# Editing a nanobody against DsrE

A glycine on one strand of the archaeal sulfur reduction protein DsrE offers a binder bare backbone where a side chain would normally stand. Around it lie loops and a helix ending in two lysines, and together they form the site for this nanobody. All structures and outcomes here are computed, so they forecast binding without measuring it.

Target: MVKEQKALACMLFSGPYGSQDADIMARIAERALDMGYGVKIFLYGDGVHAQMSGQRPKAFFNVGDALERIAKKGGNIKSCVRCSEARGYLDGGYDDDNERYISSKSLDAVRIYSLYGFIDMIKDAHTILTFGST

Starting nanobody: QVQLVESGGGLVQAGGSLRLSCGASGTTSNINFMGWYRQASGKQRELVASIANNEYTTYADSVKGRFTISRDNAKNTVYLQMNSLKPEDTAVYYCKAVDDNSDYYDFYWGQGTQVTVSS

Predicted starting complex, target first:
Amino acid sequence: MVKEQKALACMLFSGPYGSQDADIMARIAERALDMGYGVKIFLYGDGVHAQMSGQRPKAFFNVGDALERIAKKGGNIKSCVRCSEARGYLDGGYDDDNERYISSKSLDAVRIYSLYGFIDMIKDAHTILTFGST
Amino acid sequence: QVQLVESGGGLVQAGGSLRLSCGASGTTSNINFMGWYRQASGKQRELVASIANNEYTTYADSVKGRFTISRDNAKNTVYLQMNSLKPEDTAVYYCKAVDDNSDYYDFYWGQGTQVTVSS
């Protein structure tokens, strides 16, 4: 018999390292995965900068490393395609076989995806948290 | 739909070993994560060990060096080898699988298998 577990959906609207939004989101999401919850993350607006490859902060919690751990623990991380394109993340077209946009500037943990993917995330989520500041 | 069946639990003396298995069947096209969680009576369920599709493994600190997770991709089966068992390892062990692709994110649990470690 298979039991379905509740998922936490997180939306990130602000970039890392200018506020604690991405830091707090990643910590909550990783803890939820350790407890056995599902995790869906959607990066939107300036939040798409959390997907940047090569993040090497000296004095901040490393958001990039945390997203990599989240994905390796079975979390699902998507990034808005329009937001990513506008910010220069798209550099390799669309891979039909894997149904993903190609970016050498984004973490492998993150899949750049359409807004319709976000709609699907919130349709099935039991709890939705938003992270962002003006 | 994915169906998970655990086996291999039982009663064992401290210091002994058990091997758990979890077979996934049904529509299994994109299972990219399988893992074991445990829940002792009155406690929260906790991650024990997991293996991602690229064979990246994760272990709880309390089991590092004693437990080993492995996956047989041909059988869509994950194994947990538990050595040097302690009474505090007593719990119901649950298998989790994640079916993730561009259009959906689904996850599944098995029914659980009891592991009891006597002193």

Numbering runs sequentially along each chain and follows no antibody scheme. The glycine is the target's Gly38, covered by the binder's CDR3 residues Tyr105 and Phe107. CDR1 and CDR2 lie by the target's Lys72, Lys73 and Gly74, while the framework hydrogen-bonds to its backbone around Leu33 and Asp34. All edits are to the binder, and each design is compared with the current lead, initially the starting nanobody.

## Asparagine 101 to glutamine, serine 102 to tyrosine, phenylalanine 107 to tyrosine, tyrosine 108 to phenylalanine

In CDR3, Asn101 grazes the target's Lys78 and Arg111, and Ser102 hydrogen-bonds to Lys78, Glu99 and Tyr113. Phe107 rests against the target's Gln5, Lys6 and Gly38, and Tyr108 brushes Val2 and Lys3. Predicted binding is far weaker. No reliable pose emerges, and the four edits cannot be separated.

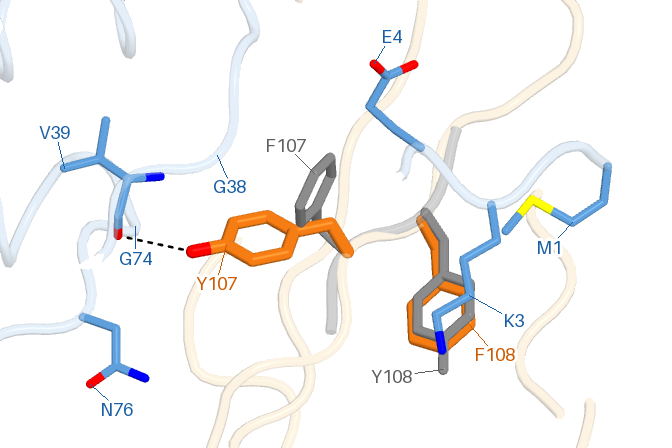
Phenylalanine 107 to tyrosine and tyrosine 108 to phenylalanine near the target's Lys3, Glu4 and Gly38, with old side chains gray, new ones orange and target residues blue. Each close-up shows one of several predicted models, with close polar atoms joined by dashes; the text follows the consensus of the predictions, so the two can differ.

## Phenylalanine 107 to arginine

This edit alone replaces the ring lying on the target's Gln5, Lys6 and Gly38. It is predicted to be severely damaging, leaving the binding mode uncertain. A positive charge is probably ill suited to covering a glycine beside a lysine.

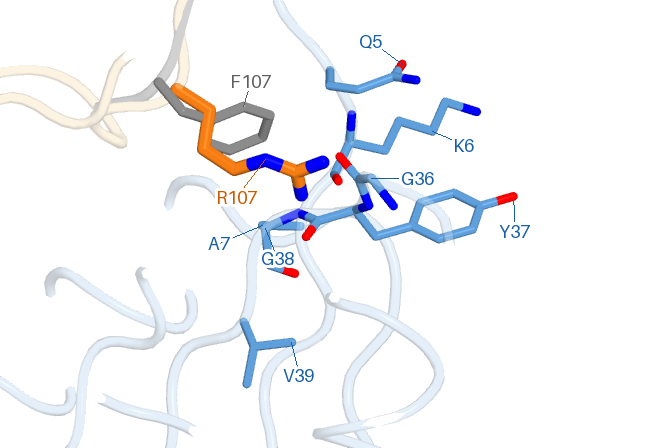
Phenylalanine 107 to arginine, overlaid on the earlier design's pose, by the target's Gln5, Lys6 and Gly38.

## Phenylalanine 107 to leucine

The same ring, over the target's Gln5, Lys6 and Gly38, gives way to a branched aliphatic group. The design is predicted to bind better and becomes the current lead. Leu107 keeps the Gly38 contact and adds none, so contacts do not explain the gain. Nonpolar cover evidently need not be aromatic here.

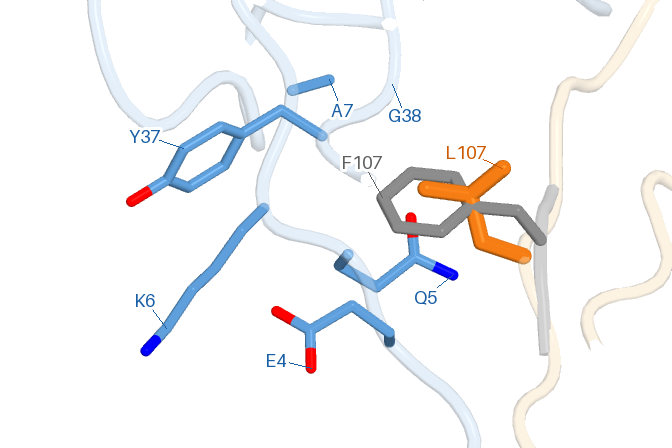
Phenylalanine 107 to leucine beside the target's Gln5 and Gly38.

## Asparagine 101 to threonine, aspartate 103 to lysine

Asn101 skims the target's Lys78 and Arg111, and in the current lead Asp103 hydrogen-bonds to Tyr113. The pair is computed to be favorable and is carried forward. Thr101 only grazes Arg111, and Lys103 only grazes Asp120. Elsewhere, the binder's Lys96 gains a bond to the target's Tyr37 backbone, and its Gln3 leaves Met1. Reversing a negative charge near the target's Glu99 may help, though neither edit is isolated.

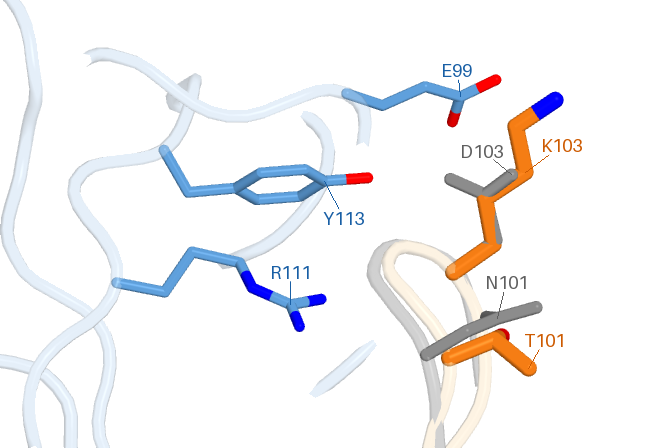
Aspartate 103 to lysine and asparagine 101 to threonine by the target's Glu99, Arg111 and Tyr113.

## Alanine 52 to aspartate, serine 102 to threonine

Ala52 in CDR2 touches the target's Lys72. Ser102 bonds to Lys78 through its backbone, bonds to Glu99 and leans on Tyr113. Predicted binding is essentially unchanged, and the current lead stays. Thr102 preserves both bonds, while Asp52 makes only slight contact with Lys72 and no salt bridge.

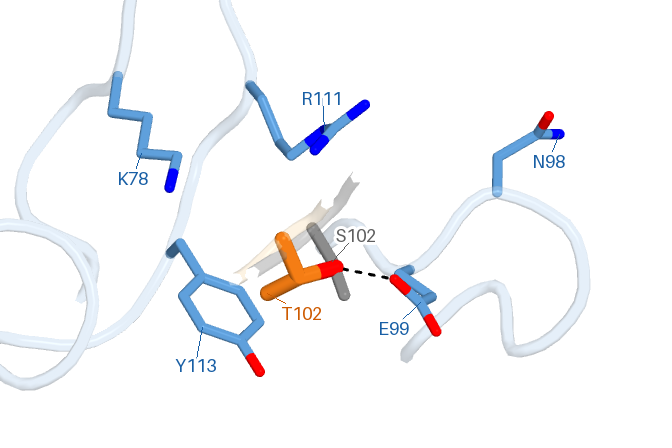
Serine 102 to threonine among the target's Lys78, Glu99 and Tyr113.

## Threonine 58 to tyrosine, serine 102 to proline

Thr58 in CDR2 just reaches the target's Lys72 and Lys73, and Ser102 is bonded to Lys78 and Glu99. The edits are predicted to be tolerated, without gain, and are not kept. Tyr58 lies against Lys73. Pro102 retains the backbone bond to Lys78 and rests on Glu99 and Tyr113, which suggests that the serine hydroxyl is dispensable.

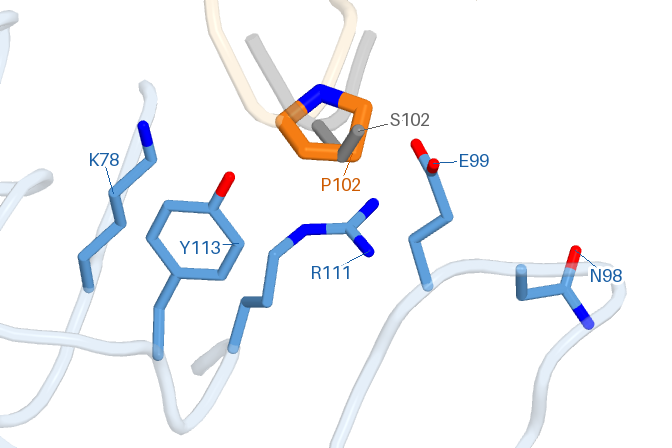
Serine 102 to proline near the target's Lys78, Glu99 and Tyr113.

## Aspartate 100 to glutamate, lysine 103 to aspartate, leucine 107 to phenylalanine

Asp100 hydrogen-bonds to the target's Asn76, Lys103 brushes Asp120, and Leu107 sits on Gln5 and Gly38. The design is predicted to bind much worse and has no dependable pose. Two edits restore residues replaced in earlier gains, and the longer glutamate may misplace the bond to Asn76, but their shares are unknown.

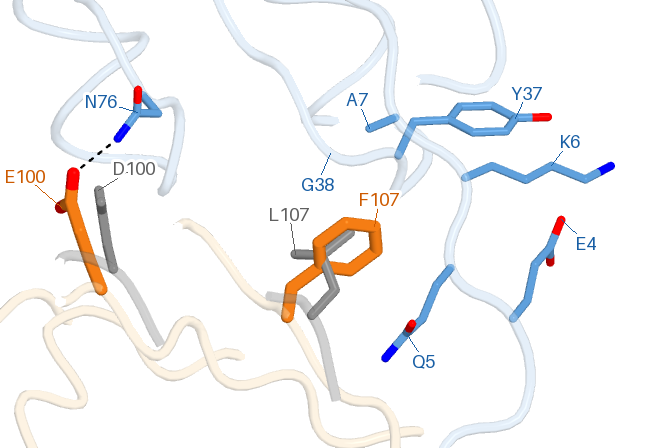
Leucine 107 to phenylalanine and aspartate 100 to glutamate by the target's Gln5, Gly38 and Asn76.

## Tyrosine 56 to serine, aspartate 100 to isoleucine, serine 102 to proline, leucine 107 to tryptophan

Tyr56 in CDR2 leans on the target's Lys72. Asp100 bonds to Asn76, Ser102 to Lys78 and Glu99, and Leu107 covers Gln5 and Gly38. Predicted binding is stronger, and all four edits enter the current lead.

Trp107 spreads across the target's Glu4 through Ala7 as well as Gly38. Ser56 hydrogen-bonds to Lys72, Pro102 adds contact with Arg111, and Ile100 lightly meets Gly74 through Asn76. The binder loses Ala52's contact with Lys72 and Lys96's bond to the target's Tyr37. The broad indole plausibly suits this patch, but the credit belongs to the set.

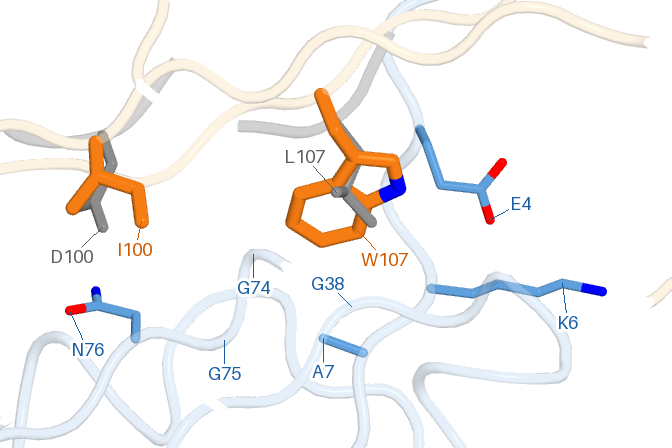
Leucine 107 to tryptophan and aspartate 100 to isoleucine by the target's Lys6, Gly38 and Asn76.

## Phenylalanine 33 to tryptophan, serine 50 to aspartate, valine 98 to proline, tyrosine 108 to arginine

Phe33 in CDR1 covers the target's Lys72 through Gly74, and Ser50 in CDR2 grazes Lys72. In CDR3, Val98 touches Gly74 and Tyr108 touches Lys3. The combination is predicted to impair binding greatly, and the complex cannot be placed with confidence. Crowding near Gly74, a distorted loop or repulsion from Lys3 could each contribute.

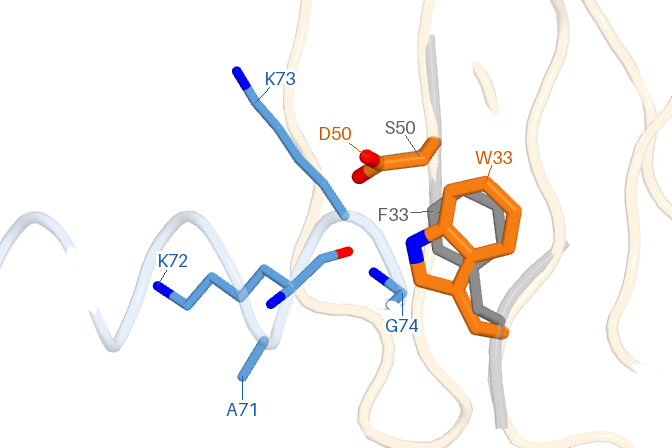
Phenylalanine 33 to tryptophan and serine 50 to aspartate, overlaid on the earlier design's pose, by the target's Lys72 through Gly74.

## Threonine 58 to tyrosine

Thr58, at the fringe of the target's Lys72 and Lys73, now changes alone. Predicted binding holds level, and the edit is not kept. Tyr58 gains contact with Lys73 while the binder's Ser56 stops resting against Lys72, so the two may cancel.

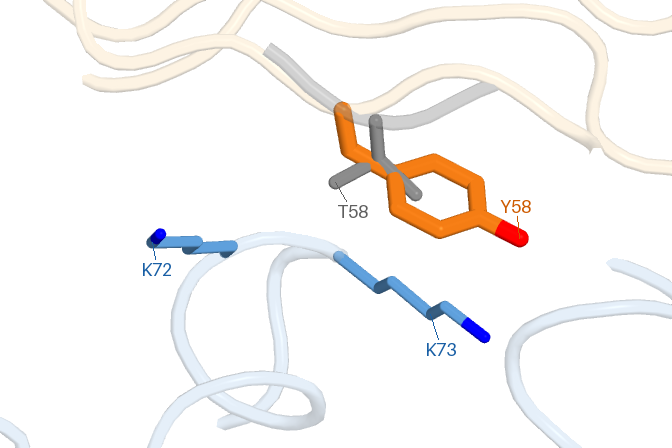
Threonine 58 to tyrosine beside the target's Lys72 and Lys73.

## Tyrosine 108 to valine

Tyr108 lies against the target's Lys3. Replacing it is computed to be strongly unfavorable, with no trustworthy pose. One contact hardly explains so large a loss, and the tyrosine may also support the shape of CDR3.

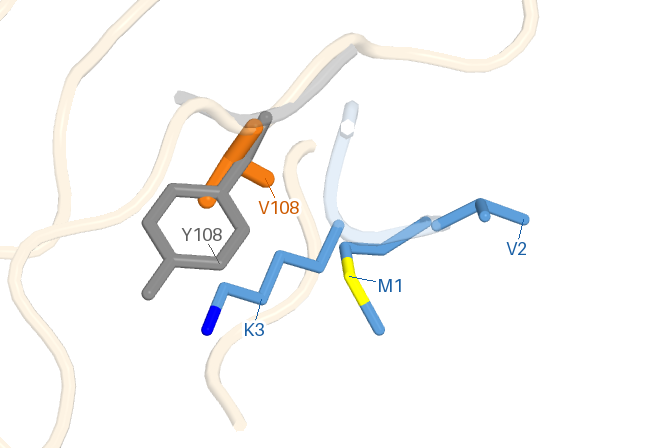
Tyrosine 108 to valine, overlaid on the earlier design's pose, near the target's Met1, Val2 and Lys3.

## Threonine 58 to aspartate, tryptophan 107 to tyrosine

Thr58 skims the target's Lys72 and Lys73, and Trp107 spans Glu4 through Ala7 and Gly38. The design is predicted to bind far worse. This is despite a salt bridge from Asp58 to Lys73 and a bond from Tyr107 to the Gln5 backbone. Tyr107 covers only Gln5 and Gly38. Since the even smaller leucine serves here, a hydroxyl at this spot may matter alongside the lost area, although Asp58 could also be responsible.

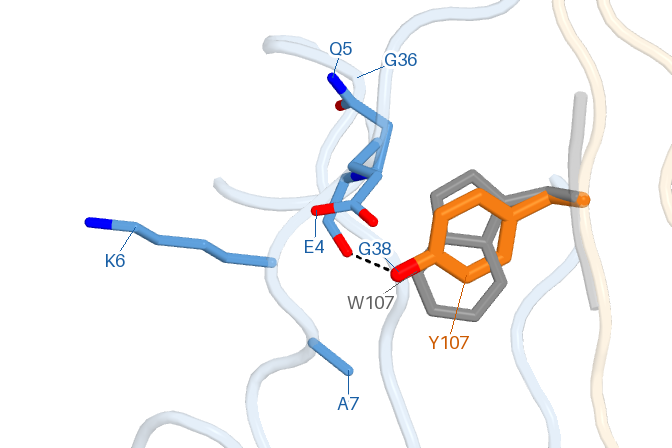
Tryptophan 107 to tyrosine by the target's Gln5, Lys6 and Gly38.

## Phenylalanine 33 to glutamine, alanine 52 to leucine, threonine 58 to tyrosine

Phe33 covers the target's Lys72 through Gly74, Ala52 has no lasting contact, and Thr58 grazes both lysines. Together the edits are predicted to improve binding, giving a new current lead.

Gln33 hydrogen-bonds to the backbone of Lys72 and Lys73 and still touches Gly74. Leu52 meets Lys72, which Ser56 no longer rests against, and Tyr58 lies along both lysines. A helix end exposes carbonyls that an amide can satisfy, and lysine stems offer nonpolar surface. Tyr58 alone made no difference, so the gain probably requires one or both of its partners.

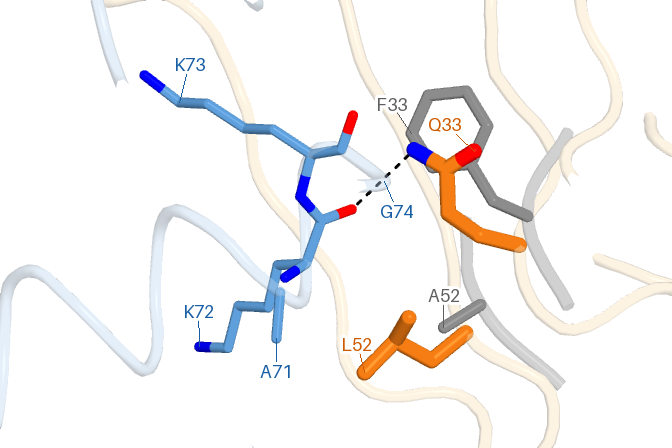
Phenylalanine 33 to glutamine and alanine 52 to leucine by the target's Lys72 through Gly74.

## Tyrosine 58 to phenylalanine, tyrosine 105 to tryptophan

Tyr58 contacts the target's Lys72 and Lys73. Tyr105 covers Gly38, Val39, Lys40 and Asn76 and hydrogen-bonds to the backbone of Val39 and Gly74. Predicted binding is weaker, so both tyrosines stay. Trp105 covers the same residues but makes neither bond, and Phe58 loses Lys72. Backbone bonds from the binder's Arg45 to Met35 and Trp107 to Gln5 also disappear. The missing hydroxyl at 105 is a likely cause, though it is not isolated.

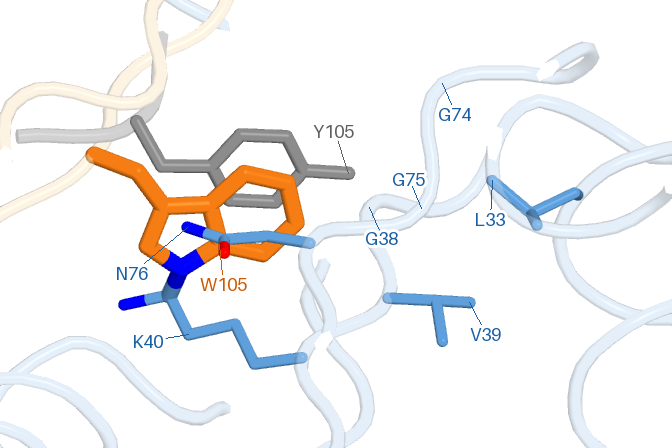
Tyrosine 105 to tryptophan among the target's Gly38, Val39, Lys40 and Gly74.

## Tyrosine 105 to aspartate

Tyr105, which bridges the backbone of the target's Val39 and Gly74, changes alone. The edit is predicted to be highly damaging, and no credible pose results. Even with Lys40 nearby, a short carboxylate presumably replaces neither the ring's coverage nor the hydroxyl's reach.

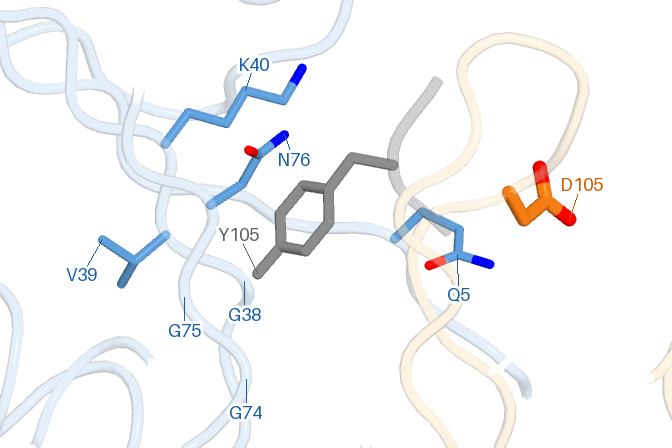
Tyrosine 105 to aspartate, overlaid on the earlier design's pose, by the target's Val39, Lys40 and Gly74.

## Valine 98 to proline

Val98, near the base of CDR3, sits against the target's Gly74. With proline there, predicted binding is much weaker and the pose is unresolved. Proline removes a backbone hydrogen-bond donor and restricts the chain, which may misdirect the loop. This edit could also account for the earlier loss that included it.

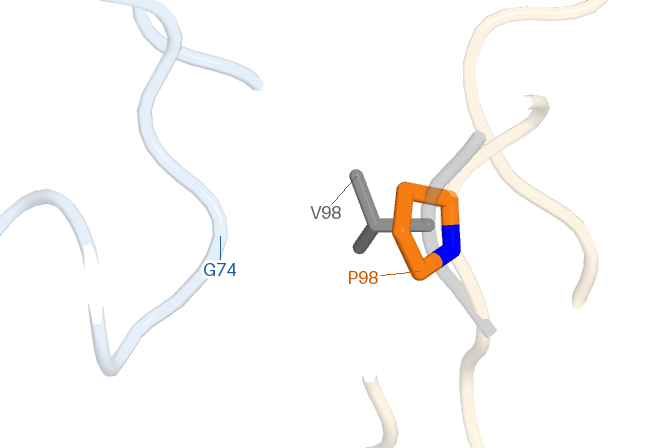
Valine 98 to proline, overlaid on the earlier design's pose, next to the target's Gly74.

## Aspartate 99 to arginine, lysine 103 to threonine

In CDR3, Asp99 has no persistent target contact, and Lys103 now brushes the target's Tyr113. The pair is computed to be neutral and is not adopted. Arg99 also stays clear, and Thr103 only grazes Tyr116 and Asp120. A positive charge at 103 therefore seems unnecessary.

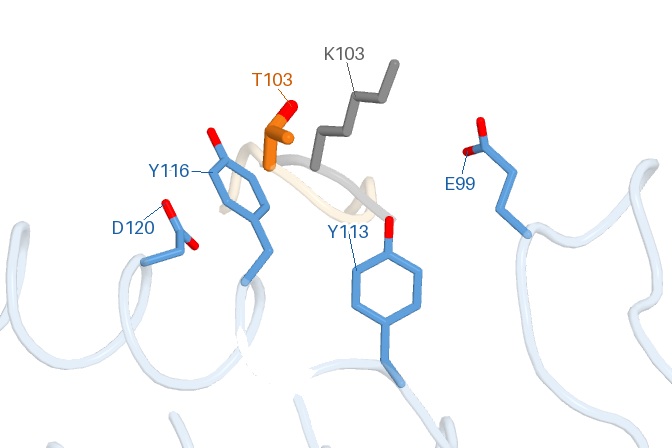
Lysine 103 to threonine near the target's Tyr113, Tyr116 and Asp120.

## Proline 102 to glutamine

Pro102 bonds through its backbone to the target's Lys78 and rests on Glu99, Arg111 and Tyr113. Glutamine is predicted to be tolerated but no better, so proline stays. Gln102 adds bonds to Tyr113 and to the backbone of Asn98 and Glu99, and the binder's Trp109 reaches Lys3. Such bonds may merely replace bonds to water.

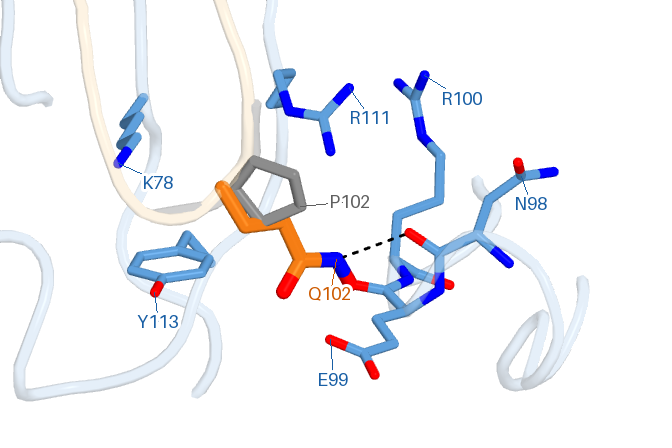
Proline 102 to glutamine among the target's Lys78, Asn98, Glu99 and Tyr113.

## What DsrE asks of a binder

The best design carries Gln33, Leu52, Ser56, Tyr58, Ile100, Thr101, Pro102, Lys103 and Trp107. Its modelled interface is confident, and it is predicted to bind far better than the starting nanobody.

Final nanobody: QVQLVESGGGLVQAGGSLRLSCGASGTTSNINQMGWYRQASGKQRELVASILNNESTYYADSVKGRFTISRDNAKNTVYLQMNSLKPEDTAVYYCKAVDITPKYYDWYWGQGTQVTVSS

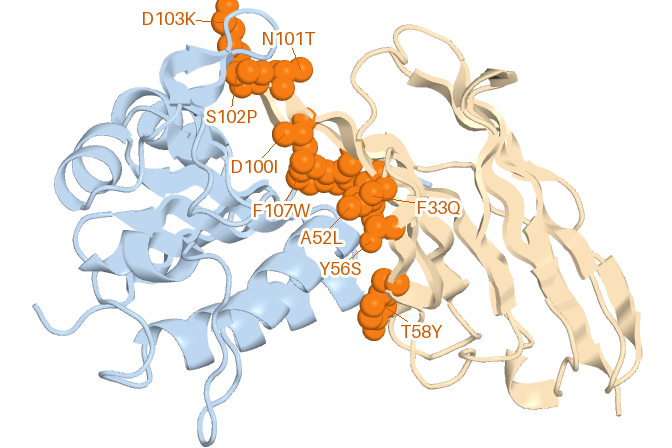
The final complex, with the target pale blue, the binder pale orange and side chains that differ from the start as orange spheres.

The predictions favor covering the target's Gly38 with two CDR3 residues. One is tyrosine at 105, which also bonds to the backbone of Val39 and Gly74. The other is a hydrophobic side chain at 107, where leucine helps alone and tryptophan features in the best design. Around the target's Lys72 through Gly74, they favor Gln33 for backbone bonds combined with Leu52 and Tyr58 against the lysines. The framework's Tyr37, Arg45 and Leu47, never edited, bond to the target's Leu33 through Met35.

Binder position 102 accepts serine, threonine, proline or glutamine, each keeping the backbone bond to Lys78, and positions 99 and 103 appear permissive. The predictions favor retaining Val98 and Tyr108, and avoiding proline at 98, aspartate at 105, arginine at 107 and valine at 108. Tryptophan at 105 and tyrosine at 107 are suspect, though tested only alongside other edits. Acidic residues aimed at the target's Lys72 and Lys73 bring no predicted gain in any design that contains them.